Antibody Fv designs against the GYD domain-containing protein of Syntrophorhabdus aromaticivorans

Target sequence: MPIYIMISTLTDEGRKTLKKHPDRIEEVNREIENMGAKVLAQYAVLGQYDFINILDAPNNEAIAKISIELGSRGTIQIVTLPAIPVDEFIEKWGT

Starting Fv, numbered sequentially along each chain: VH: QVQLQQSGAELARPGASVKLSCKATGYTFSSYEMQWVKQRPGQGMEWIGAILAGWGIIRYTQKFKGKATLTADKSSSTAFMQLRSLASEDSAVYYCARDASLENGKYPEYWGQGTTLTVSS VL: QAVVTQESALTTSPGETVTLTCRSSTGAITEYQVVNWVQEKPDHLFTGLIGGMTYRMPGVPARFSGSLIGDKAALTITGAQTEDEAIYFCALPHNLQEVFGGGTKLTVL

Computed backbone of the complex, before any changes:
């Protein structure tokens, strides 16, 4: 089962929105879930990015749909990485 | 053939702790979430939380934070739930389940047989 | 906080078609949501019937089907049988948690 690391950066409009309505994070979680993914973990991070979400999602097309839908609002920019746990990676490729 | 084998019935006194187990076979244990569910007559089904062992991710419903602790042993493919400070309302049947998540274009979900916990004075 | 609502009880007869529904308080259920249906038979026997809205588990009879009807998830039993007398729960994700409906007790007379 592929896990996805969704990395997002707030735009200026996104910062204004979140400052006024911090519950917007929960609304976004519900929107992601309504598009067929499950949010497994969520972190506010410090540095060049603002949030990391760990998603269980069916495929790349579902992730692309989520990224376009959320990003089209002008509040965040998204980079998403498919991810494999290191133990699972070693097991499949170890000799 | 996925199987979830839960530990046997437990009888405990108020104030004690108990640790329930769920042994998984037939799939890669660390790659899928194991969830825990409480059922009491007349109270319906309550989701306690889930553990994704390969990522070290644990989620809880707020009600069960501080009451339940989810752990896993990847080497034995076994999930555990510890319940502390037992009281009569903790008497219930507890289930583990591998939650439905995409596997080869399908969403299979598998349930354990349940463990009955009785807390009596 | 989300509430998932199901009919508390339904009665049907052998051979009849019955539809159980599952509604979310937070809005319309979509075709993409991971909605699961679980059957509880006597002696706390739980069986996953439908995963991810429409996926019927191996070994589950073909008379069971999951679908979206309007804004609700639905479990349909086409040609109910007496062994289908059970409690049926739906569950769906909400804000990093799973939420169960209250369950529908199906009686087959």
């Amino acid at each position: 089962m592929p896990i996805y690391i969704m990395i997002s950066t707030l735009t200026d409009e996104g910062r204004k929105t979140l400052k006024k309505h911090p519950d917007r994070i929960e609304e976004v979680n519900r929107e992601i879930e309504n598009m067929g993914a499950k949010v497994l973990a969520q972190y506010a991070v410090l540095g060049q990015y603002d949030f990391i979400n760990i998603l269980d999602a069916p495929n790349n097309e579902a992730i692309a749909k989520i990224s376009i839908e959320l990003g089209s609002r002008g509040t965040i920019q998204i980079v998403t990485l498919p991810a494999i746990p290191v133990d699972e990676f070693i097991e499949k490729w170890g000799t | 053939q996925v199987q979830l084998q839960q530990s046997g019935a437990e009888l405990a006194r108020p104030g004690a702790s108990v640790k329930l187990s769920c042994k998984a076979t037939g799939y890669t244990f660390s790659s899928y979430e194991m969830q825990w569910v409480k059922q009491r007559p007349g109270q319906g089904m309550e989701w306690i939380g889930a553990i994704l062992a390969g990522w070290g991710i644990i989620r809880y419903t707020q009600k069960f934070k501080g009451k339940a602790t989810l752990t896993a042993d990847k080497s034995s493919s076994t999930a555990f739930m510890q319940l502390r400070s037992l009281a009569s309302e903790d008497s219930a049947v507890y289930y583990c389940a591998r939650d439905a998540s995409l596997e080869n274009g399908k969403y299979p979900e598998y349930w354990g047989q349940g463990t009955t916990l009785t807390v009596s004075s | 906080q989300a509430v998932v609502t199901q009919e508390s009880a339904l009665t049907t007869s052998p051979g009849e078609t019955v539809t159980l529904t599952c509604r979310s308080s937070t809005g319309a259920i979509t075709e993409y949501q991971v909605v699961n249906w679980v059957q509880e038979k006597p002696d706390h026997l739980f069986t996953g019937l439908i995963g991810g809205m429409t996926y019927r588990m191996p070994g589950v009879p073909a008379r069971f089907s999951g679908s979206l009807i309007g804004d609700k998830a639905a479990l349909t039993i086409t040609g109910a049988q007496t062994e289908d007398e059970a409690i049926y729960f739906c569950a769906l994700p909400h804000n990093l948690q799973e939420v169960f409906g209250g369950g529908t007790k199906l009686t087959v007379l």

All structures and effects described here are computational predictions of the binding interface, not measurements.

Design 1. The starting Fv, as the first template, receives heavy-chain Gly54→Leu/Ile57→Leu/Glu103→Leu. Gly54 grazes target Pro85, Ile57 rests against target Leu40, Ala41 and Ile54, and Glu103 makes no steady contact. The result is a large predicted loss, and the template stays. The variant cannot be placed reliably on the target. Crowding near Pro85 or a poorer fit at position 57 could be responsible, but the substitutions cannot be separated.

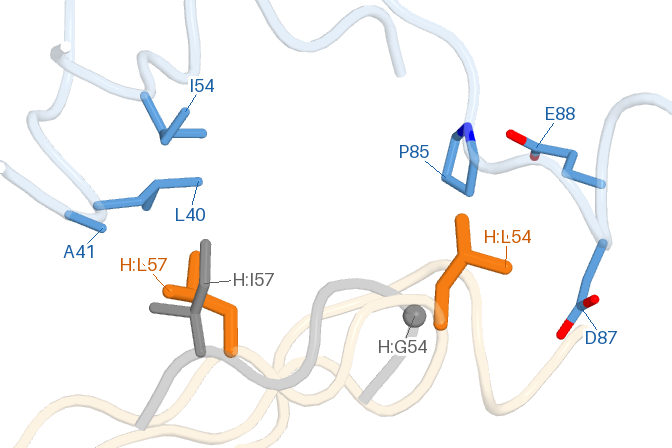
Heavy-chain Gly54→Leu/Ile57→Leu overlaid on the template's pose, with old side chains gray, new ones orange, and target Leu40, Ala41, Ile54, Pro85, Asp87 and Glu88 blue. These views use one predicted model apiece and draw its polar contacts as dashes; the text goes by what most predictions agree on, which may be fewer bonds.

Design 2. Heavy-chain Ile57→Glu/Tyr107→Gln is combined with light-chain Asn95→Tyr. Ile57 covers the hydrophobic patch around target Leu40, Tyr107 brushes target Pro58, and Asn95 hydrogen-bonds to target Glu26 and Asn29. The set is predicted to be very damaging and is dropped. No dependable binding mode emerges. Burying a carboxylate against hydrophobic side chains is a plausible cause, though it is not tested alone.

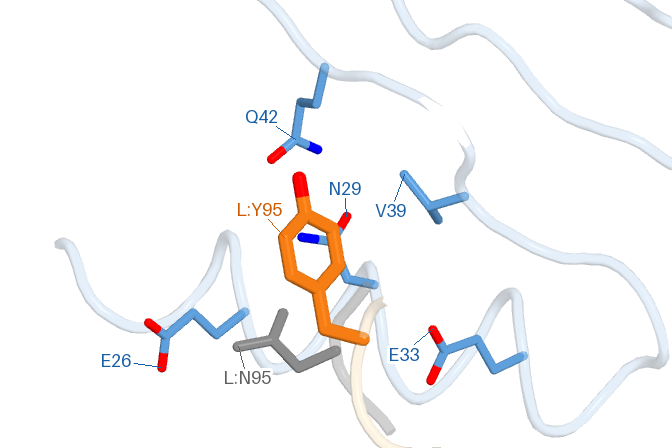
Light-chain Asn95→Tyr with target Glu26, Asn29, Glu33, Val39 and Gln42.

Design 3. Heavy-chain Arg59→Gln changes a CDR-H2 residue that lies against target Leu40, close to the like charge of target Lys38. It is predicted to destabilize the complex, so arginine stays. The variant's placement is uncertain, but arginine's packing may be worth more than relief from the repulsion.

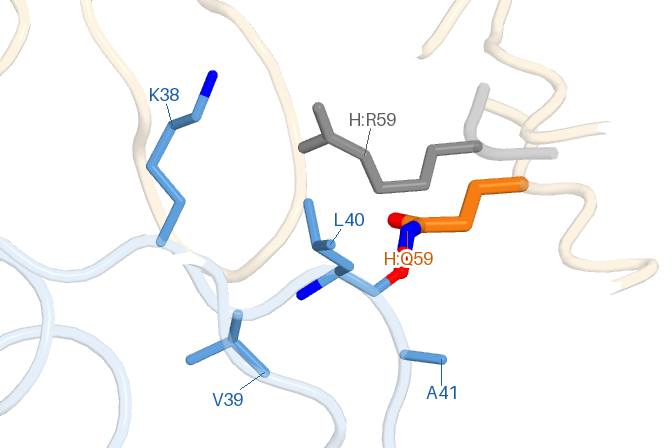
Heavy-chain Arg59→Gln with target Lys38, Val39, Leu40 and Ala41.

Design 4. Light-chain Asn95→Phe replaces the CDR-L3 amide that bonds to target Glu26 and Asn29. The substitution is predicted to be tolerated, with no gain, and is not kept. The ring contacts target Asn29, Val39 and Gln42, and a backbone hydrogen bond to target Glu33 persists. New packing appears to offset the lost polar bonds.

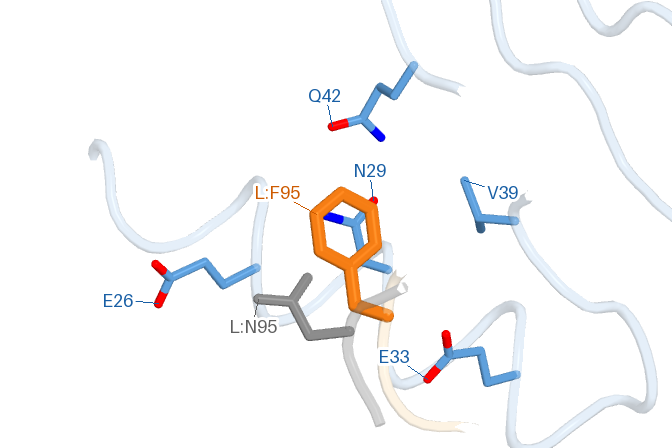
Light-chain Asn95→Phe with target Glu26, Asn29, Glu33, Val39 and Gln42.

Design 5. Heavy-chain Ser31→Glu alters a CDR-H1 residue that hydrogen-bonds to target Glu88. This design is predicted to bind more weakly and is set aside. Its contacts cannot be assigned reliably, although repulsion between neighboring carboxylates is a reasonable explanation.

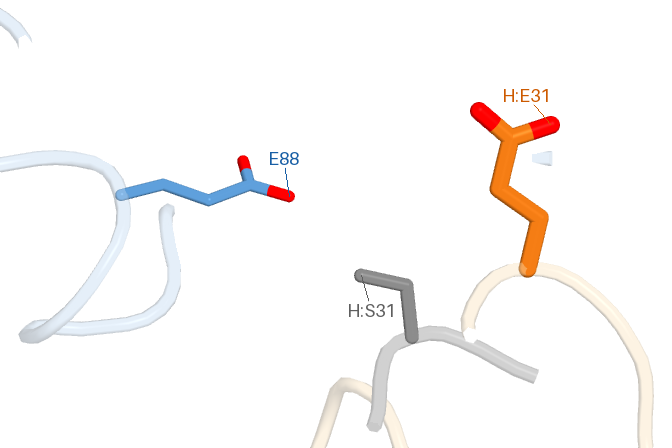
Heavy-chain Ser31→Glu with target Glu88.

Design 6. Heavy-chain Tyr32→Ser removes a CDR-H1 ring that leans on target Met1. It is predicted to be helpful, and this design becomes the template. The serine hardly reaches Met1, while heavy-chain Ser101 gains a hydrogen bond to target Asp56 and heavy-chain Leu102 leaves target Pro58. The benefit may be indirect, with the smaller residue letting CDR-H3 settle differently.

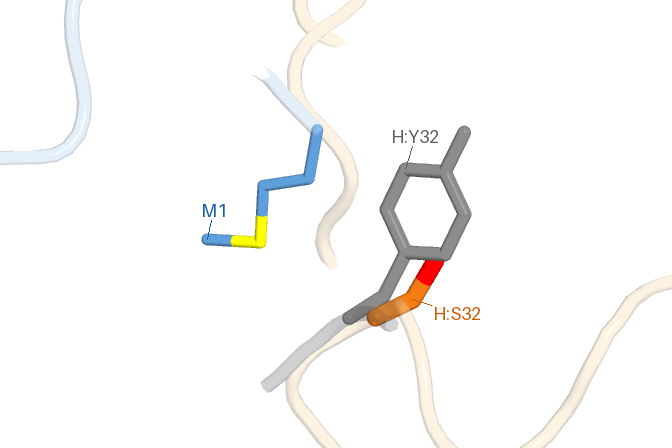
Heavy-chain Tyr32→Ser with target Met1.

Design 7. Light-chain Asn95→Ser shortens a side chain that now rests on target Glu26 and hydrogen-bonds to target Asn29. A predicted loss follows, so asparagine remains. Serine keeps only the backbone bond to target Glu33, and light-chain Leu96 loses contact with Asn29. Unlike phenylalanine, serine seems too small to replace what is lost.

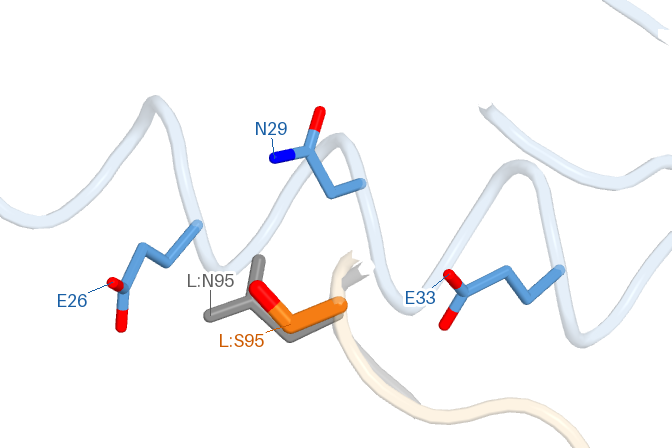
Light-chain Asn95→Ser with target Glu26, Asn29 and Glu33.

Design 8. Light-chain His94→Gln exchanges a CDR-L3 ring lying against target Arg30. Predicted binding is essentially unchanged, and the template keeps histidine. Glutamine only skims target Arg30 and Glu33, which suggests that the ring's packing contributes little.

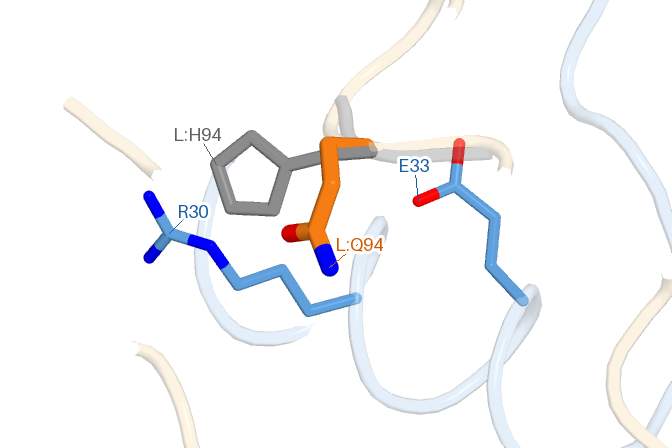
Light-chain His94→Gln with target Arg30 and Glu33.

Design 9. Light-chain Gln33→Leu replaces a CDR-L1 residue that touches and hydrogen-bonds to target Asn34. It is predicted to stabilize the complex and joins the template. Leucine lies against target Glu33, and heavy-chain Ser101 gains a backbone-to-backbone hydrogen bond with target Met1. Leucine may suit the aliphatic part of the glutamate, and it costs less to shield from water than an amide.

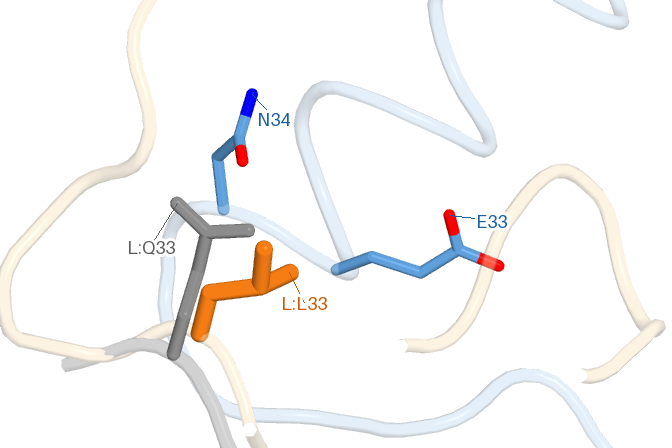
Light-chain Gln33→Leu with target Glu33 and Asn34.

Design 10. Heavy-chain Asp99→Asn neutralizes a CDR-H3 residue that forms a salt bridge with target Lys38. The substitution is predicted to be harmless but no better, and is not adopted. Asparagine makes only marginal contact with the lysine, while heavy-chain Leu102 now meets target Lys38 and Asp56. Either this packing compensates, or the bridge adds little net stability.

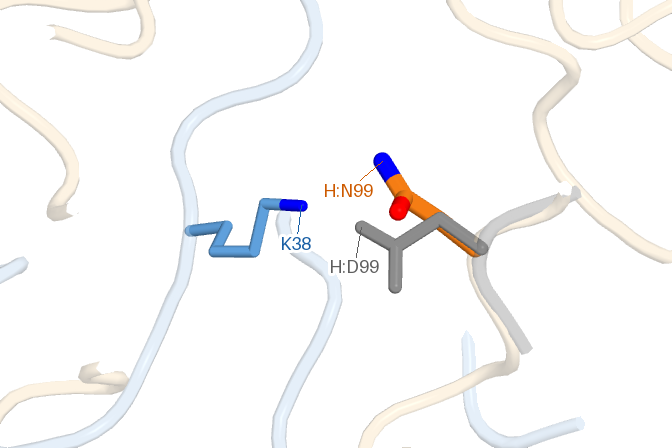
Heavy-chain Asp99→Asn with target Lys38.

Design 11. Heavy-chain Ser101→Thr accompanies light-chain Leu33→Pro/Leu96→Arg. Ser101 bonds to target Met1 and Asp56, Leu33 contacts target Glu33, and Leu96 sits on target Asn29, Val39 and Ala41. The design is predicted to bind far more weakly and is discarded. Thr101 has no steady contact, Pro33 shifts to target Asn34, and light-chain Thr30 loses its hold on that residue. Arg96 still reaches Asn29 and Val39, adding target Gln42 and a bond to the Val39 backbone. Disturbed CDR-H3 and CDR-L1 contacts may explain the loss, but no single substitution can be blamed.

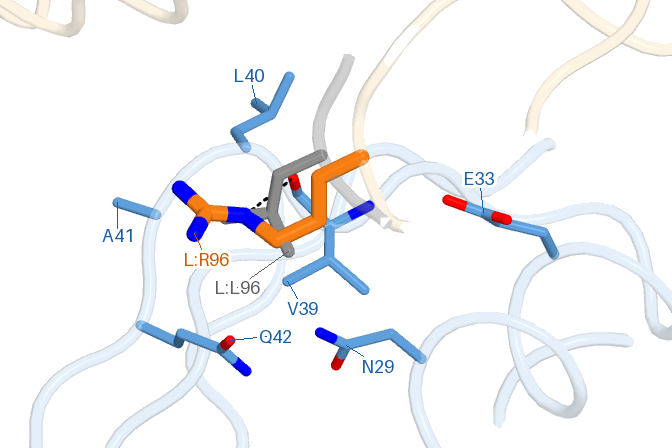
Light-chain Leu96→Arg with target Asn29, Glu33, Val39, Leu40, Ala41 and Gln42.

Design 12. Heavy-chain Glu33→Asp/Leu52→Pro/Ser101→Ala changes residues around the target's N-terminus. Glu33 lightly touches target Met1 and Leu40, Leu52 rests on Met1, and Ser101 bonds to Met1 and target Asp56. Together the substitutions are predicted to be very harmful, and none is kept. With no reliable model of the complex, the cause is open: proline may distort CDR-H2, and alanine lacks a hydroxyl for Asp56.

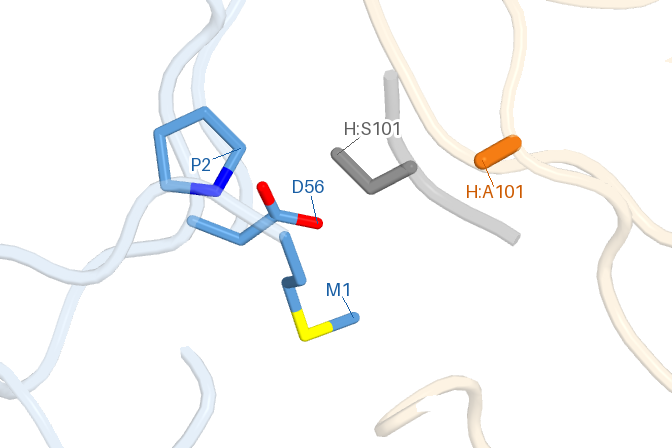
Heavy-chain Ser101→Ala overlaid on the template's pose, with target Met1, Pro2 and Asp56.

Design 13. Heavy-chain Leu102→Phe enlarges a CDR-H3 residue that just reaches target Pro2. The predicted effect is neutral, and leucine stays. The ring settles on target Pro58, but other contacts lapse, including heavy-chain Ile57 with target Ala41 and heavy-chain Tyr107 with target Lys38. Gains and losses seem to cancel.

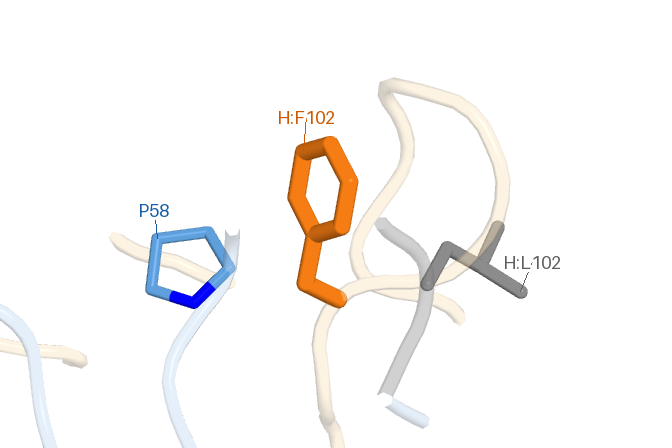
Heavy-chain Leu102→Phe with target Pro58.

Design 14. Heavy-chain Ser31→Leu replaces a serine that, in this template, only grazes target Met1 and Glu88. It is predicted to be damaging and is not carried forward. Leucine contacts target Pro85 and Glu88, but heavy-chain Leu52 loses Met1, heavy-chain Ser101 loses its backbone bond there, and heavy-chain Tyr107 leaves target Lys38. Since glutamate also fares worse here, a larger side chain may displace the neighboring loops.

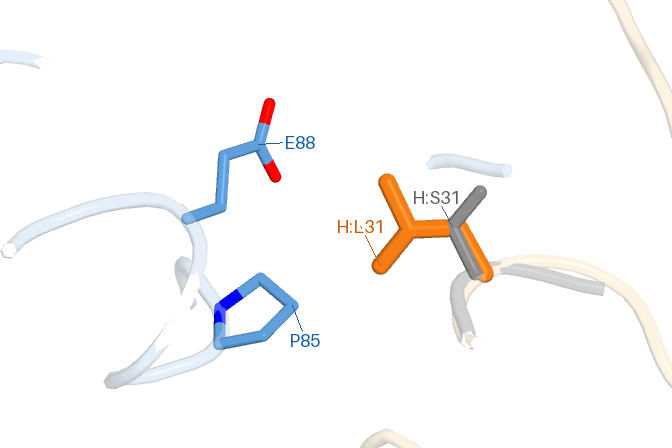
Heavy-chain Ser31→Leu with target Pro85 and Glu88.

Design 15. Light-chain Tyr32→Gly removes a CDR-L1 ring that lies on target Met35. The complex is predicted to be destabilized, so tyrosine stays. Glycine makes only glancing contact with target Glu33, Asn34 and Gly36, and heavy-chain Ser101 comes away from target Met1. Lost hydrophobic contact is a likely cause, perhaps along with a more flexible loop.

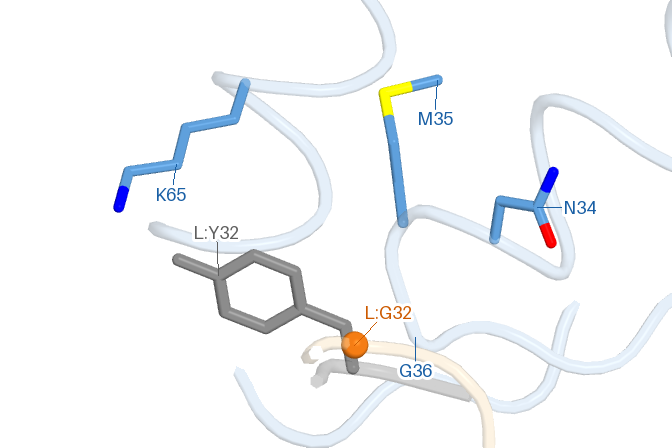
Light-chain Tyr32→Gly with target Asn34, Met35, Gly36 and Lys65.

Design 16. Heavy-chain Pro108→Glu is combined with light-chain His94→Asp/Gln97→Leu. His94 lies against target Arg30, while the other two have no steady target contact. The combination is a predicted gain and becomes the template. Asp94 forms a salt bridge with Arg30, and Glu108 and Leu97 still make no lasting contact. Elsewhere, heavy-chain Asn104 gains a backbone bond with target Pro58, while that between heavy-chain Ser101 and target Met1 is lost. The new charge pair is an appealing explanation, but indirect effects of the other substitutions cannot be excluded.

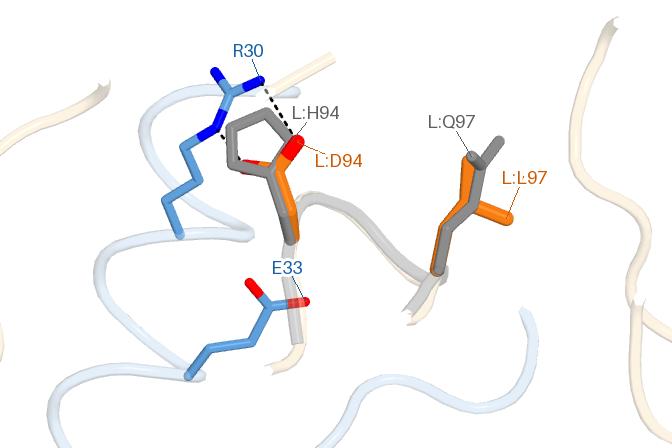
Light-chain His94→Asp/Gln97→Leu with target Arg30 and Glu33.

Design 16 is the best overall. Its interface is modelled with confidence, and it is predicted to bind far more tightly than the starting Fv. It carries heavy-chain Tyr32→Ser/Pro108→Glu and light-chain Gln33→Leu/His94→Asp/Gln97→Leu.

Final sequence: VH: QVQLQQSGAELARPGASVKLSCKATGYTFSSSEMQWVKQRPGQGMEWIGAILAGWGIIRYTQKFKGKATLTADKSSSTAFMQLRSLASEDSAVYYCARDASLENGKYEEYWGQGTTLTVSS VL: QAVVTQESALTTSPGETVTLTCRSSTGAITEYLVVNWVQEKPDHLFTGLIGGMTYRMPGVPARFSGSLIGDKAALTITGAQTEDEAIYFCALPDNLLEVFGGGTKLTVL

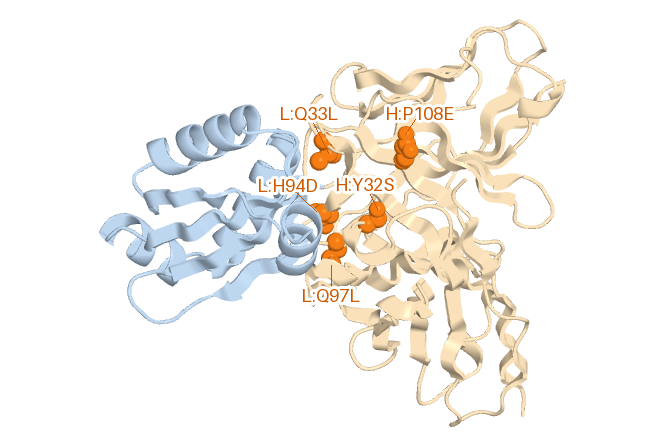
The final complex, with the target pale blue, the binder pale orange and side chains that differ from the start as orange spheres.

The predictions favor a binder that covers the target's hydrophobic strand surface and meets the helix from Glu26 to Met35 with mixed polar and nonpolar contacts. On the strands, heavy-chain Trp55 covers target Ile3 and the nearby loop residues Ala83 and Pro85, heavy-chain Ile57 and Arg59 share target Leu40, and light-chain Leu96 covers target Val39 and Ala41. Of these, only Arg59 is tested alone, and it is preferred to glutamine.

Along the helix, the favored light-chain residues are a tyrosine at 32 for target Met35, a leucine at 33, and a side chain at 95 large enough to reach target Asn29, either asparagine or phenylalanine. Light-chain Asp94 opposite target Arg30 is favored together with its accompanying substitutions. Target Lys38 pairs with heavy-chain Glu33 and Asp99 and light-chain Glu98, though the charge on Asp99 appears dispensable. Near the target's N-terminus, the predictions favor small serines at heavy-chain 31 and 32, with heavy-chain Ser101 bonding to target Asp56.

They disfavor a larger or acidic residue at heavy-chain 31 and the shrinking of light-chain 32 or 95. Prolines at heavy-chain 52 or light-chain 33, and charges at heavy-chain 57 or light-chain 96, also warrant caution, although they appear only within combinations predicted to be very damaging.